# Designing an antibody against a WGR domain

The target is a WGR domain-containing protein from Chromatiaceae, possibly just one domain of it.

Target sequence: MYSWIQTEKSLYYQAHLIKDLFGDWTLVSSWGSIDARRGRVRTTGVSSYEAGLERIKAIDRRRRQHGYQCVQGLSTSPTGEKRR

The binder is an antibody Fv, starting from: VH: QVQLQQPGAELVKPGASVKLSCKASGYTFTDYFYHWVKQRPGRGLEWIGRIDPEDGDTKYNEKFKSKATLTVDKPSSTAYMQLSSLTSEDSAVYYCARFDETEYPSFDYWGQGTTLTVSS VL: QAVVTQESALTTSPGETVTLTCRSSTGNRVLLLAANWVQEKPDHLFTGLIGGASNRIPGVPARFSGSLIGDKAALTITGAQTEDEAIYFCALLYRFYWVFGGGTKLTVL

The predicted pose of the binder on its target:
Amino acid sequence: MYSWIQTEKSLYYQAHLIKDLFGDWTLVSSWGSIDARRGRVRTTGVSSYEAGLERIKAIDRRRRQHGYQCVQGLSTSPTGEKRR
Amino acid sequence: QVQLQQPGAELVKPGASVKLSCKASGYTFTDYFYHWVKQRPGRGLEWIGRIDPEDGDTKYNEKFKSKATLTVDKPSSTAYMQLSSLTSEDSAVYYCARFDETEYPSFDYWGQGTTLTVSS
Amino acid sequence: QAVVTQESALTTSPGETVTLTCRSSTGNRVLLLAANWVQEKPDHLFTGLIGGASNRIPGVPARFSGSLIGDKAALTITGAQTEDEAIYFCALLYRFYWVFGGGTKLTVL
């Protein structure tokens, strides 16, 4: 599970790589407001786990450009490897 | 070196107003948000509101919307909270806390709190 | 509206691993994503520990870690020390408002 938040706008974005019932890799994305209501969900097939990770890195770049911070999944070691 | 300096105590009478200060030092004041928190024994911590020092934008807990007013003074690097129409329910310790939005969304540094006593 | 629930008290011993938990009354897990952990020591000494659920604030000892486990935010102290005896608050973001838990008193004997 990979998660990003934008605290000032109270927004979240999540991405999850799963194997579907046919053994194919699927990227499940969800987003919305940080509240009690349900957000939106999108599913996208990916050709491999590695292709899914490439998609997630692209999502991270785009989310950071929109003021999101990664809070789950892509966080680096607490020793500061990827904290900034 | 990062410090948020608050007066240790304030004694005020019911019905008055008080303006609590939070002086920042050791960093660029406008790079962070300032949050205010109320603590009473047995009642835990209550979030009052926050101010963005860059443009003065505020968010308030609905419970405190008519009680508290948040302001900043950029030249003195000081955040303020004014509490109005004081009652004994306002007797508490009040903290300012710095919030880092950019690296990791966190309450990283806290003032030592101002003990407000509302008494006749 | 939202209530943030924490254990009222926990007891551990030096060298032990202890986990404190924090949950929202609504059960919505997205409310955990911004979770913060703050330590209160005697004489109103507040120190930030964790922000954004798992990010250790610079200068915080490595024995402190944050995570999300099921419907809870968790603070784990790996190898507790006597100076870790304190009250630990979690804070969750609900829209534009922060809601603090009641705090967990950790005793280290």
């Amino acid at each position: 599970m990979y998660s990003w938040i934008q605290t000032e706008k109270s927004l979240y974005y999540q991405a999850h790589l799963i194997k579907d019932l046919f053994g194919d890799w699927t990227l499940v994305s969800s987003w919305g407001s940080i509240d009690a209501r349900r957000g939106r969900v999108r599913t996208t097939g990916v050709s491999s786990y590695e292709a899914g990770l490439e998609r997630i890195k692209a999502i991270d770049r785009r989310r950071r450009q929109h003021g999101y911070q990664c809070v789950q999944g892509l966080s680096t070691s607490p020793t500061g490897e990827k904290r900034r | 070196q990062v410090q948020l300096q608050q007066p240790g105590a304030e004694l005020v009478k019911p019905g008055a107003s008080v303006k609590l200060s939070c002086k920042a030092s050791g960093y660029t004041f406008t790079d962070y948000f300032y949050h205010w928190v109320k603590q009473r024994p047995g009642r835990g911590l209550e979030w009052i509101g926050r101010i963005d020092p860059e443009d003065g934008d505020t968010k308030y807990n609905e419970k405190f919307k008519s009680k508290a007013t948040l302001t900043v003074d950029k030249p003195s690097s000081t955040a303020y909270m004014q509490l109005s129409s004081l009652t004994s329910e306002d007797s508490a310790v009040y903290y300012c806390a710095r919030f880092d939005e950019t690296e990791y969304p966190s309450f990283d540094y806290w003032g030592q709190g101002t003990t407000l006593t509302v008494s006749s | 509206q939202a209530v943030v629930t924490q254990e009222s008290a926990l007891t551990t011993s030096p060298g032990e691993t202890v986990t404190l938990t924090c949950r929202s009354s609504t059960g919505n897990r997205v409310l955990l994503l911004a979770a913060n952990w703050v330590q209160e020591k005697p004489d109103h000494l507040f120190t930030g520990l964790i922000g954004g659920a798992s990010n250790r604030i610079p200068g915080v000892p490595a024995r402190f870690s944050g995570s999300l486990i099921g419907d809870k935010a968790a603070l784990t102290i790996t190898g507790a020390q006597t100076e870790d005896e304190a009250i630990y608050f979690c804070a969750l973001l609900y829209r534009f408002y922060w809601v603090f838990g009641g705090g967990t008193k950790l005793t280290v004997l």

The site combines a strand surface (Ile5, Tyr12, Gln69, Val71) with loops bearing Thr7, Glu8, Ile34, Asp35 and Arg84. Binder residues are prefixed H: (heavy) or L: (light) and numbered sequentially along each chain; unprefixed residues are the target's.

All structures and binding effects here are computed, not measured. Each variant builds on the running best, and its replacements carry forward only if it takes over that role.

## Variant 1

L:Leu33, in CDR-L1, packs against Ser3, Ile5, Tyr12 and Val71. Is the L:Leu33→Tyr variant predicted to bind more strongly?

Result: No, far more weakly. No reliable pose emerges. Tyrosine's rigid ring and polar hydroxyl probably fit poorly into this largely hydrophobic patch.

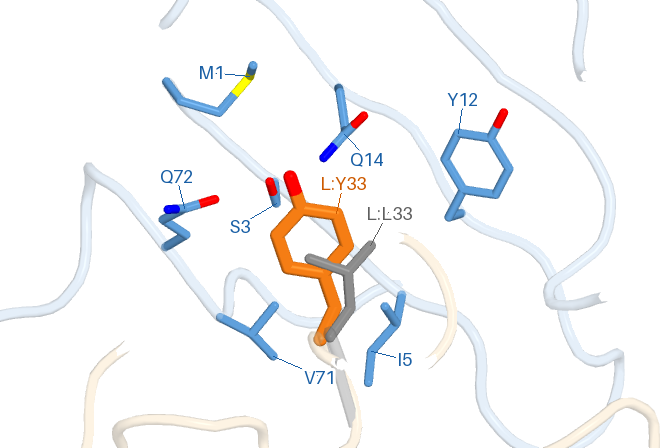
L:Leu33→Tyr overlaid on the earlier pose near Ile5, Tyr12 and Val71, with the old side chain gray, the new orange and target residues blue. In every panel, a dashed line is a polar contact in that particular model; some don't hold up in repeat predictions, and the text doesn't count them.

## Variant 2

H:Phe33 (CDR-H1) rests on Glu8, and L:Tyr94 (CDR-L3) on Asp35. Are H:Phe33→Tyr and L:Tyr94→Arg a predicted gain or loss?

Result: Seemingly a large loss. Arginine might look suited to Asp35, but the complex is too uncertain to show a pairing or implicate either replacement.

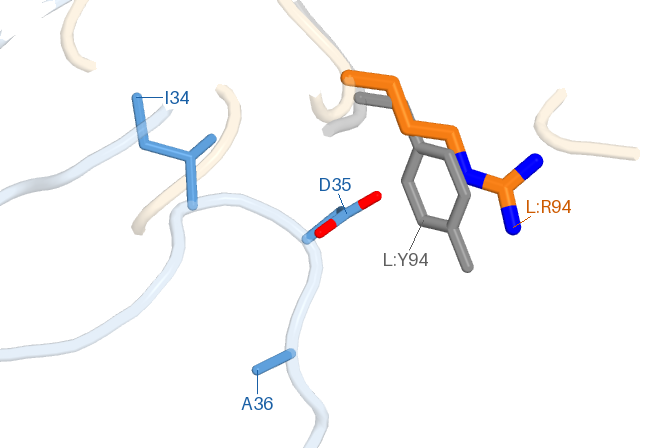
L:Tyr94→Arg beside Ile34, Asp35 and Ala36.

## Variant 3

H:Glu103, in CDR-H3, forms a salt bridge with Arg84. Is H:Glu103→Gly expected to make the binder stickier?

Result: Yes, likely stickier, and this becomes the running best. Glycine only grazes Gln69, but H:Pro105 now packs against that residue. A more flexible loop may settle better, outweighing the lost salt bridge.

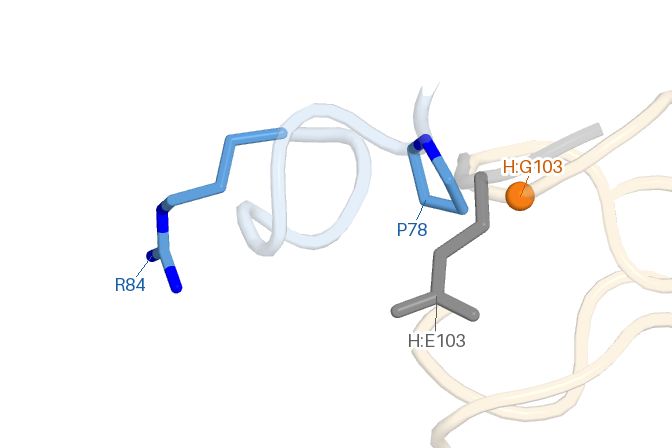
H:Glu103→Gly with Pro78 and Arg84.

## Variant 4

H:Tyr104 grazes Ser77, L:Val30 packs against Tyr12, and L:Tyr94 brushes Ile34. L:Arg95 lies against Asp35 and hydrogen-bonds through its backbone to Ser10 and Ile34. Do H:Tyr104→Ser, L:Val30→Thr, L:Tyr94→Phe and L:Arg95→Phe strengthen predicted binding?

Result: No, they weaken it greatly, leaving no dependable pose. Removing a positive charge near Asp35 or adding polarity against Tyr12 could hurt, but neither is tested alone.

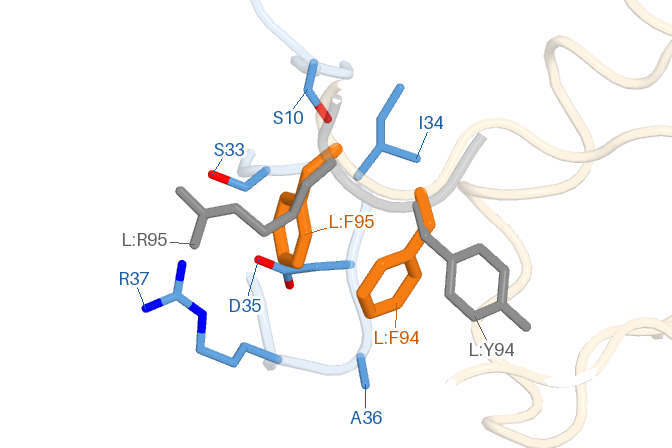
L:Arg95→Phe and L:Tyr94→Phe overlaid on the earlier pose near Ser10, Ile34 and Asp35.

## Variant 5

H:Thr102 makes a backbone hydrogen bond to Gln69, which H:Gly103 grazes. L:Val30 contacts Tyr12, and L:Phe96 covers Lys9 and Ser10. Does the model see a gain or a loss in H:Thr102→Ser, H:Gly103→Glu, L:Val30→Phe and L:Phe96→Leu?

Result: Seemingly a loss, with the binder's placement uncertain. Undoing the helpful glycine plausibly contributes, though the other replacements may too.

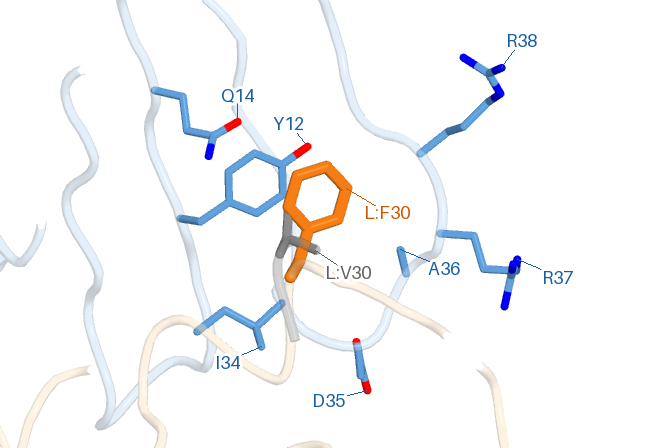
L:Val30→Phe near Tyr12, Ile34 and Arg37.

## Variant 6

H:Glu101 hydrogen-bonds to Thr7 and the Glu8 backbone, but sits close to Glu8's like charge. L:Gly52, in CDR-L2, brushes Val71. Are H:Glu101→Thr and L:Gly52→Ser predicted to add stickiness?

Result: Yes, and both enter the running best. H:Thr101 packs against and hydrogen-bonds to Arg83, while L:Ser52 presses on Val71. Lys82 gains contacts with H:Thr30, H:Phe33 and H:Asp52, although H:Thr102 loses its bond to Gln69. Relieving repulsion near Glu8 is a plausible benefit, but the credit cannot be divided.

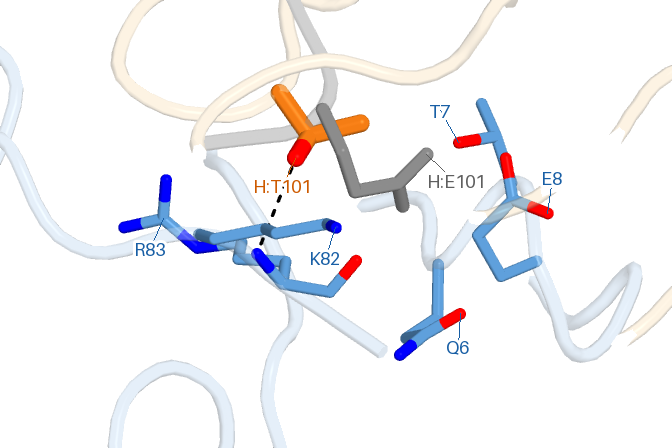
H:Glu101→Thr with Thr7, Glu8, Lys82 and Arg83.

## Variant 7

H:Thr102 now packs against Gly80 and Glu81, with a backbone-to-backbone hydrogen bond to Gly80. L:Ala34 lightly contacts Ile5 and Thr7. Is the variant with H:Thr102→Ser and L:Ala34→Ser a stronger binder in the model?

Result: No, a much weaker one, without a trustworthy pose. Both replacements make their positions more polar, which may cost packing.

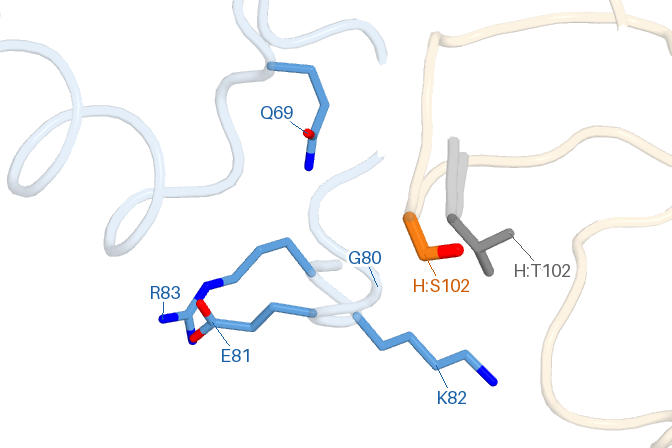
H:Thr102→Ser near Gly80 and Glu81.

## Variant 8

H:Thr101 hydrogen-bonds to and packs against Arg83, while L:Val30 meets Tyr12. Should we expect a gain or a loss from H:Thr101→Ile and L:Val30→Pro?

Result: Seemingly a heavy loss, and no clear arrangement forms. Isoleucine lacks threonine's hydrogen-bonding hydroxyl, and proline may distort CDR-L1; either could be responsible.

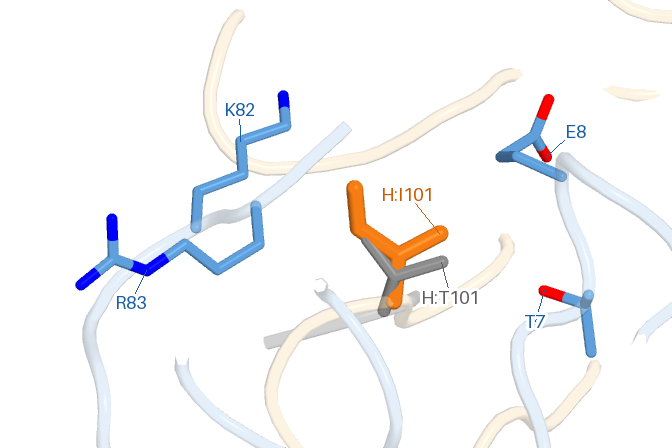
H:Thr101→Ile near Lys82 and Arg83.

## Variant 9

H:Arg50 (CDR-H2) forms a salt bridge with Glu8, and H:Thr102 bonds to the Gly80 backbone. L:Tyr94 lies against Asp35, and L:Phe96 against Lys9 and Ser10. Are H:Arg50→Gln, H:Thr102→Pro, L:Tyr94→Phe and L:Phe96→Leu expected to make the binder stickier?

Result: No, likely far less sticky, with no settled pose. Glutamine cannot keep the salt bridge and proline restricts the backbone, making these two plausible suspects.

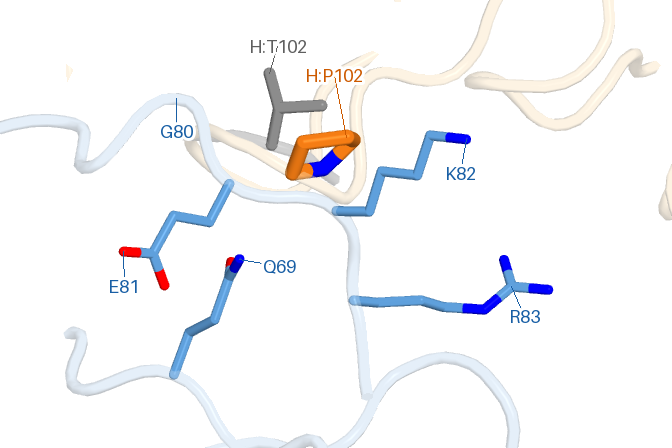
H:Thr102→Pro near Gly80 and Glu81.

## Variant 10

H:Asp31 brushes Lys82, H:Glu54 forms salt bridges with Lys82 and Arg84, and H:Asp55 pairs with Arg84. L:Phe96 covers Lys9 and Ser10. Is binding predicted to be stronger with H:Asp31→Ser, H:Glu54→Ile, H:Asp55→Glu and L:Phe96→Leu?

Result: No, weaker. None of the new heavy-chain residues holds a steady contact, and Lys82 loses its other partners too. L:Leu96 keeps the packing and adds a backbone bond to Ser10, while H:Lys59 pairs with Glu8. These gains apparently cannot offset the loosened hold on the target's basic tail.

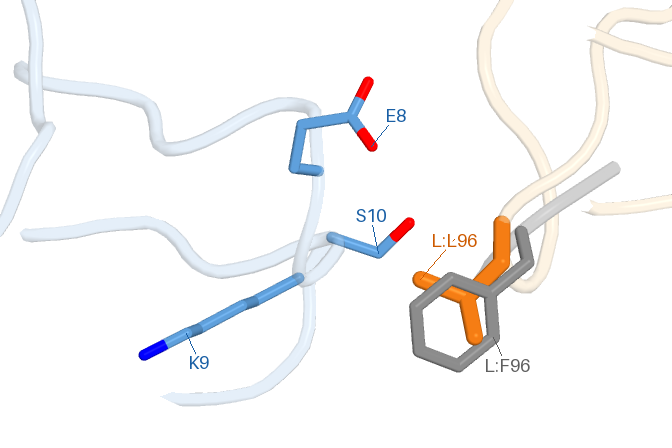
L:Phe96→Leu with Glu8, Lys9 and Ser10.

## Variant 11

H:Thr102 sits against Gly80 and Glu81, and L:Tyr94 against Asp35. Do H:Thr102→Arg and L:Tyr94→Ile compute as a gain or a loss?

Result: Seemingly a gain, giving a new running best. H:Arg102 keeps the backbone bond to Gly80, adds hydrogen bonds to Gly80 and Arg83, and extends its packing to Lys82. L:Ile94 only skims Ile34, and L:Asn28 loses a bond to Arg37. Arginine's reach may explain the gain, though it is not tested separately.

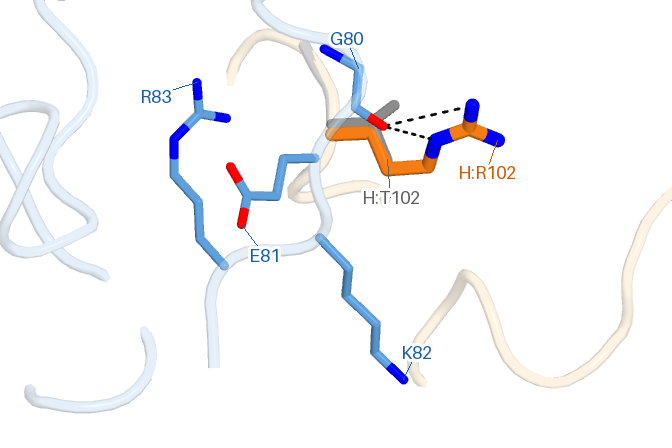
H:Thr102→Arg with Gly80, Glu81, Lys82 and Arg83.

## Variant 12

H:Tyr104 packs against Gln69, Val71 and Pro78 and hydrogen-bonds to the Thr76 backbone. L:Val30 contacts Tyr12, L:Ser52 contacts Val71, and L:Phe96 covers Lys9 and Ser10. Are H:Tyr104→Lys, L:Val30→Phe, L:Ser52→Gly and L:Phe96→Gly predicted to increase stickiness?

Result: Yes, and all four pass into the running best. H:Lys104 hydrogen-bonds to the backbones of Cys70 and Leu74, and L:Phe30 spans Tyr12, Ile34 and Arg37. Both glycines make only faint contact. H:Asp57 gains a salt bridge with Arg84 as H:Glu54 loses its pairings, and H:Arg50 comes near Arg84's like charge. The ring's broader packing may help, although its presence in variant 5 shows that it guarantees nothing.

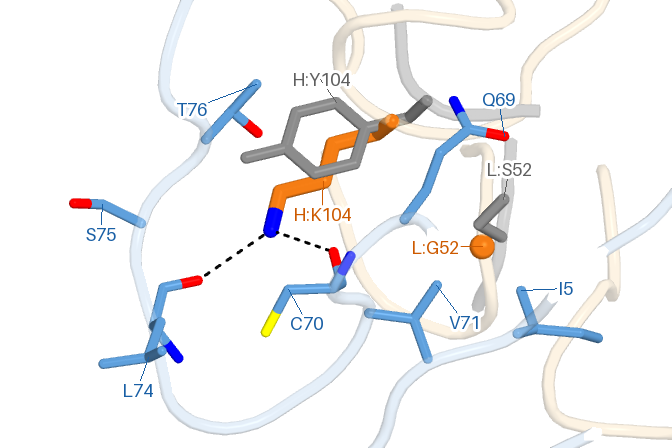
H:Tyr104→Lys and L:Ser52→Gly near Cys70, Val71 and Leu74.

## Variant 13

L:Leu31 packs against Ile34 and Asp35, while L:Gly52 grazes Val71. Do L:Leu31→Tyr and L:Gly52→Glu make a stronger predicted binder?

Result: No, a far weaker one whose placement is unresolved. Tyrosine may crowd the Ile34 loop, or glutamate may put an unpaired charge against hydrophobic Val71.

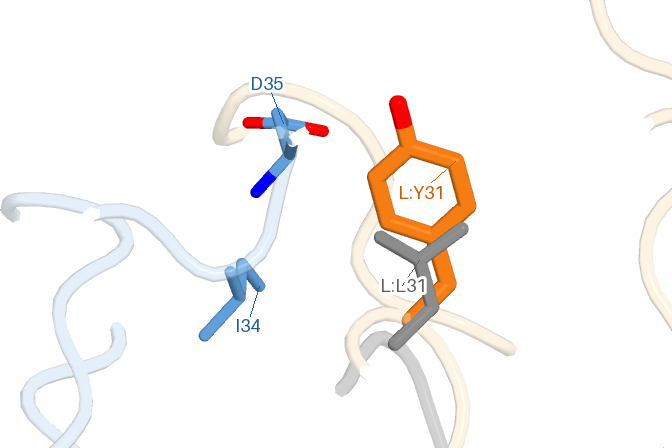
L:Leu31→Tyr overlaid on the earlier pose beside Ile34 and Asp35.

## Variant 14

H:Arg50 pairs with Glu8 but lies near positively charged Arg84. L:Phe30 covers Tyr12, Ile34 and Arg37. Are H:Arg50→Tyr and L:Phe30→Ala a modelled gain or loss?

Result: Seemingly a large loss, with no convincing pose. Giving up both a salt bridge and a broad packing surface probably outweighs any relief of repulsion.

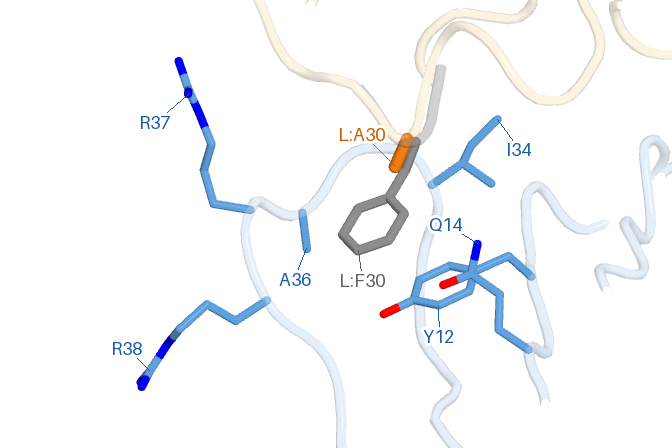
L:Phe30→Ala overlaid on the earlier pose near Tyr12, Ile34 and Arg37.

## Variant 15

L:Leu33 packs against Ile5 and Tyr12, and L:Leu93 against Thr7 and Ile34. Are L:Leu33→Met and L:Leu93→Ile expected to make the binder stickier?

Result: No, likely less sticky. Both keep their partners, methionine also reaches Gln14, and L:Gly96 gains a backbone bond to Ser10. The contacts do not explain the loss; leucine's shape may simply fit better at one or both positions.

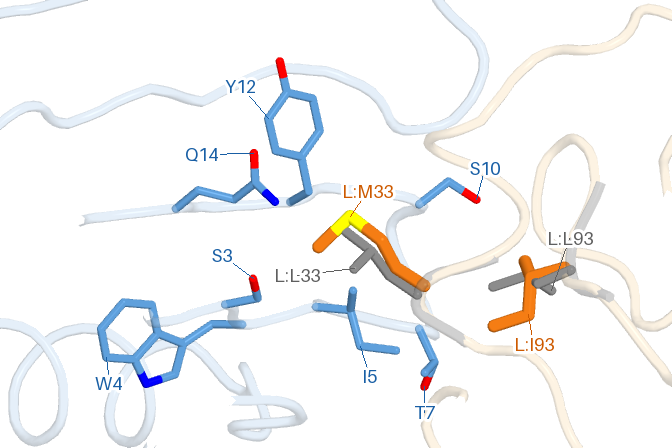
L:Leu33→Met and L:Leu93→Ile with Ile5, Thr7, Tyr12 and Gln14.

## Variant 16

H:Lys104 hydrogen-bonds to the backbones of Cys70 and Leu74. Is the H:Lys104→Ile variant predicted to bind more strongly?

Result: No, it binds about as well, so lysine stays. Isoleucine packs against Thr76, H:Phe99 against Thr7, and L:Asn55 against Val71. The new packing seems to compensate for the lost hydrogen bonds.

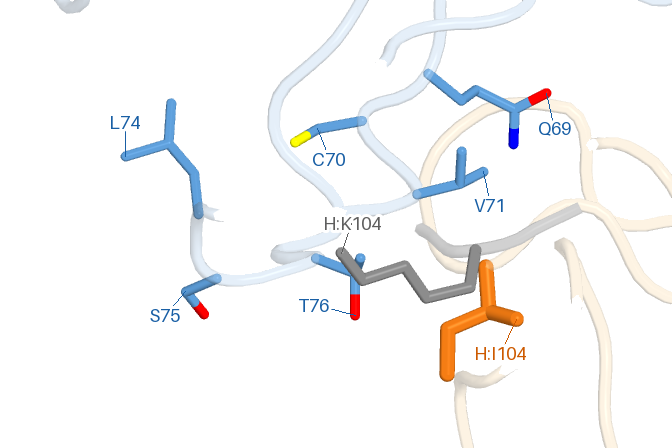
H:Lys104→Ile near Cys70, Leu74 and Thr76.

## Variant 17

L:Gly52 makes only glancing contact with Val71. Is L:Gly52→Ala a predicted gain or loss?

Result: Seemingly a large loss. Alanine packs against Val71 and H:Pro105 against Thr7, but H:Lys104 loses its bond to Leu74 and L:Thr26 its bond to Arg37. The methyl may shift the binder's seating. Serine was accommodated here in an earlier running best, so any need for glycine probably depends on the surrounding residues.

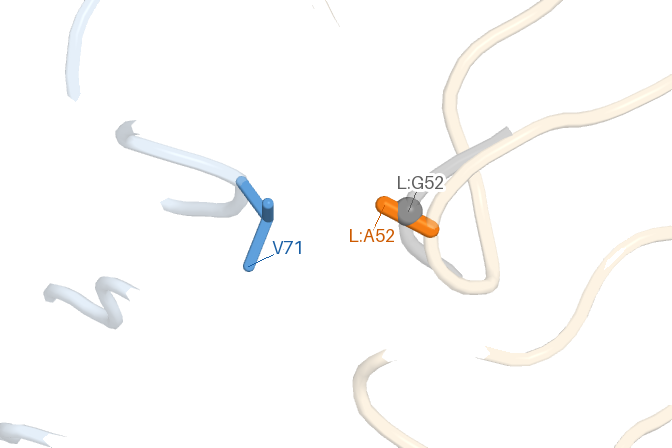
L:Gly52→Ala beside Val71.

## What does this target want from a binder?

The overall best is variant 12, predicted to bind far better than the start, with a confidently modelled interface. It carries H:Glu101→Thr, H:Thr102→Arg, H:Glu103→Gly, H:Tyr104→Lys, L:Val30→Phe, L:Tyr94→Ile and L:Phe96→Gly.

Final sequence: VH: QVQLQQPGAELVKPGASVKLSCKASGYTFTDYFYHWVKQRPGRGLEWIGRIDPEDGDTKYNEKFKSKATLTVDKPSSTAYMQLSSLTSEDSAVYYCARFDTRGKPSFDYWGQGTTLTVSS VL: QAVVTQESALTTSPGETVTLTCRSSTGNRFLLLAANWVQEKPDHLFTGLIGGASNRIPGVPARFSGSLIGDKAALTITGAQTEDEAIYFCALLIRGYWVFGGGTKLTVL

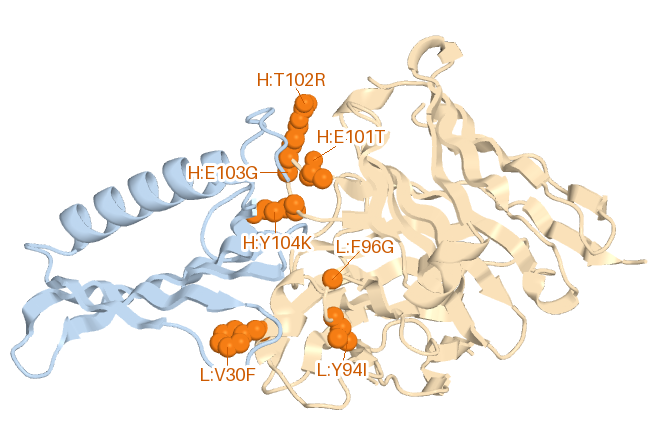
The final complex, with the target pale blue, the binder pale orange and side chains that differ from the start as orange spheres.

The predictions favor a hydrophobic light-chain surface: L:Phe30 and L:Leu31 around Ile34, L:Leu33 on Ile5 and Tyr12, and L:Leu93 on Thr7 and Ile34. Beside it, L:Asn28 and the L:Arg95 backbone hydrogen-bond to the Asp35 loop.

On the heavy chain, they favor complementary charges, with H:Arg50 facing Glu8 and H:Asp52, H:Asp55 and H:Asp57 around Arg84. CDR-H3 does best with threonine at H:101 and glycine at H:103, both bonding through their backbones to Gln69 in the final model, while H:Pro105 packs against Ile5, Gln69 and Val71. H:104 accepts lysine or isoleucine. The contacts of H:Arg102 with the tail do not persist in that model, so its role is less certain.

The clearest things to avoid, each tested alone, are tyrosine at L:33, glutamate at H:103 and alanine at L:52. Combined replacements also argue, less directly, against removing H:Arg50 or thinning the acidic patch of CDR-H2. Extra contacts alone do not ensure better predicted binding.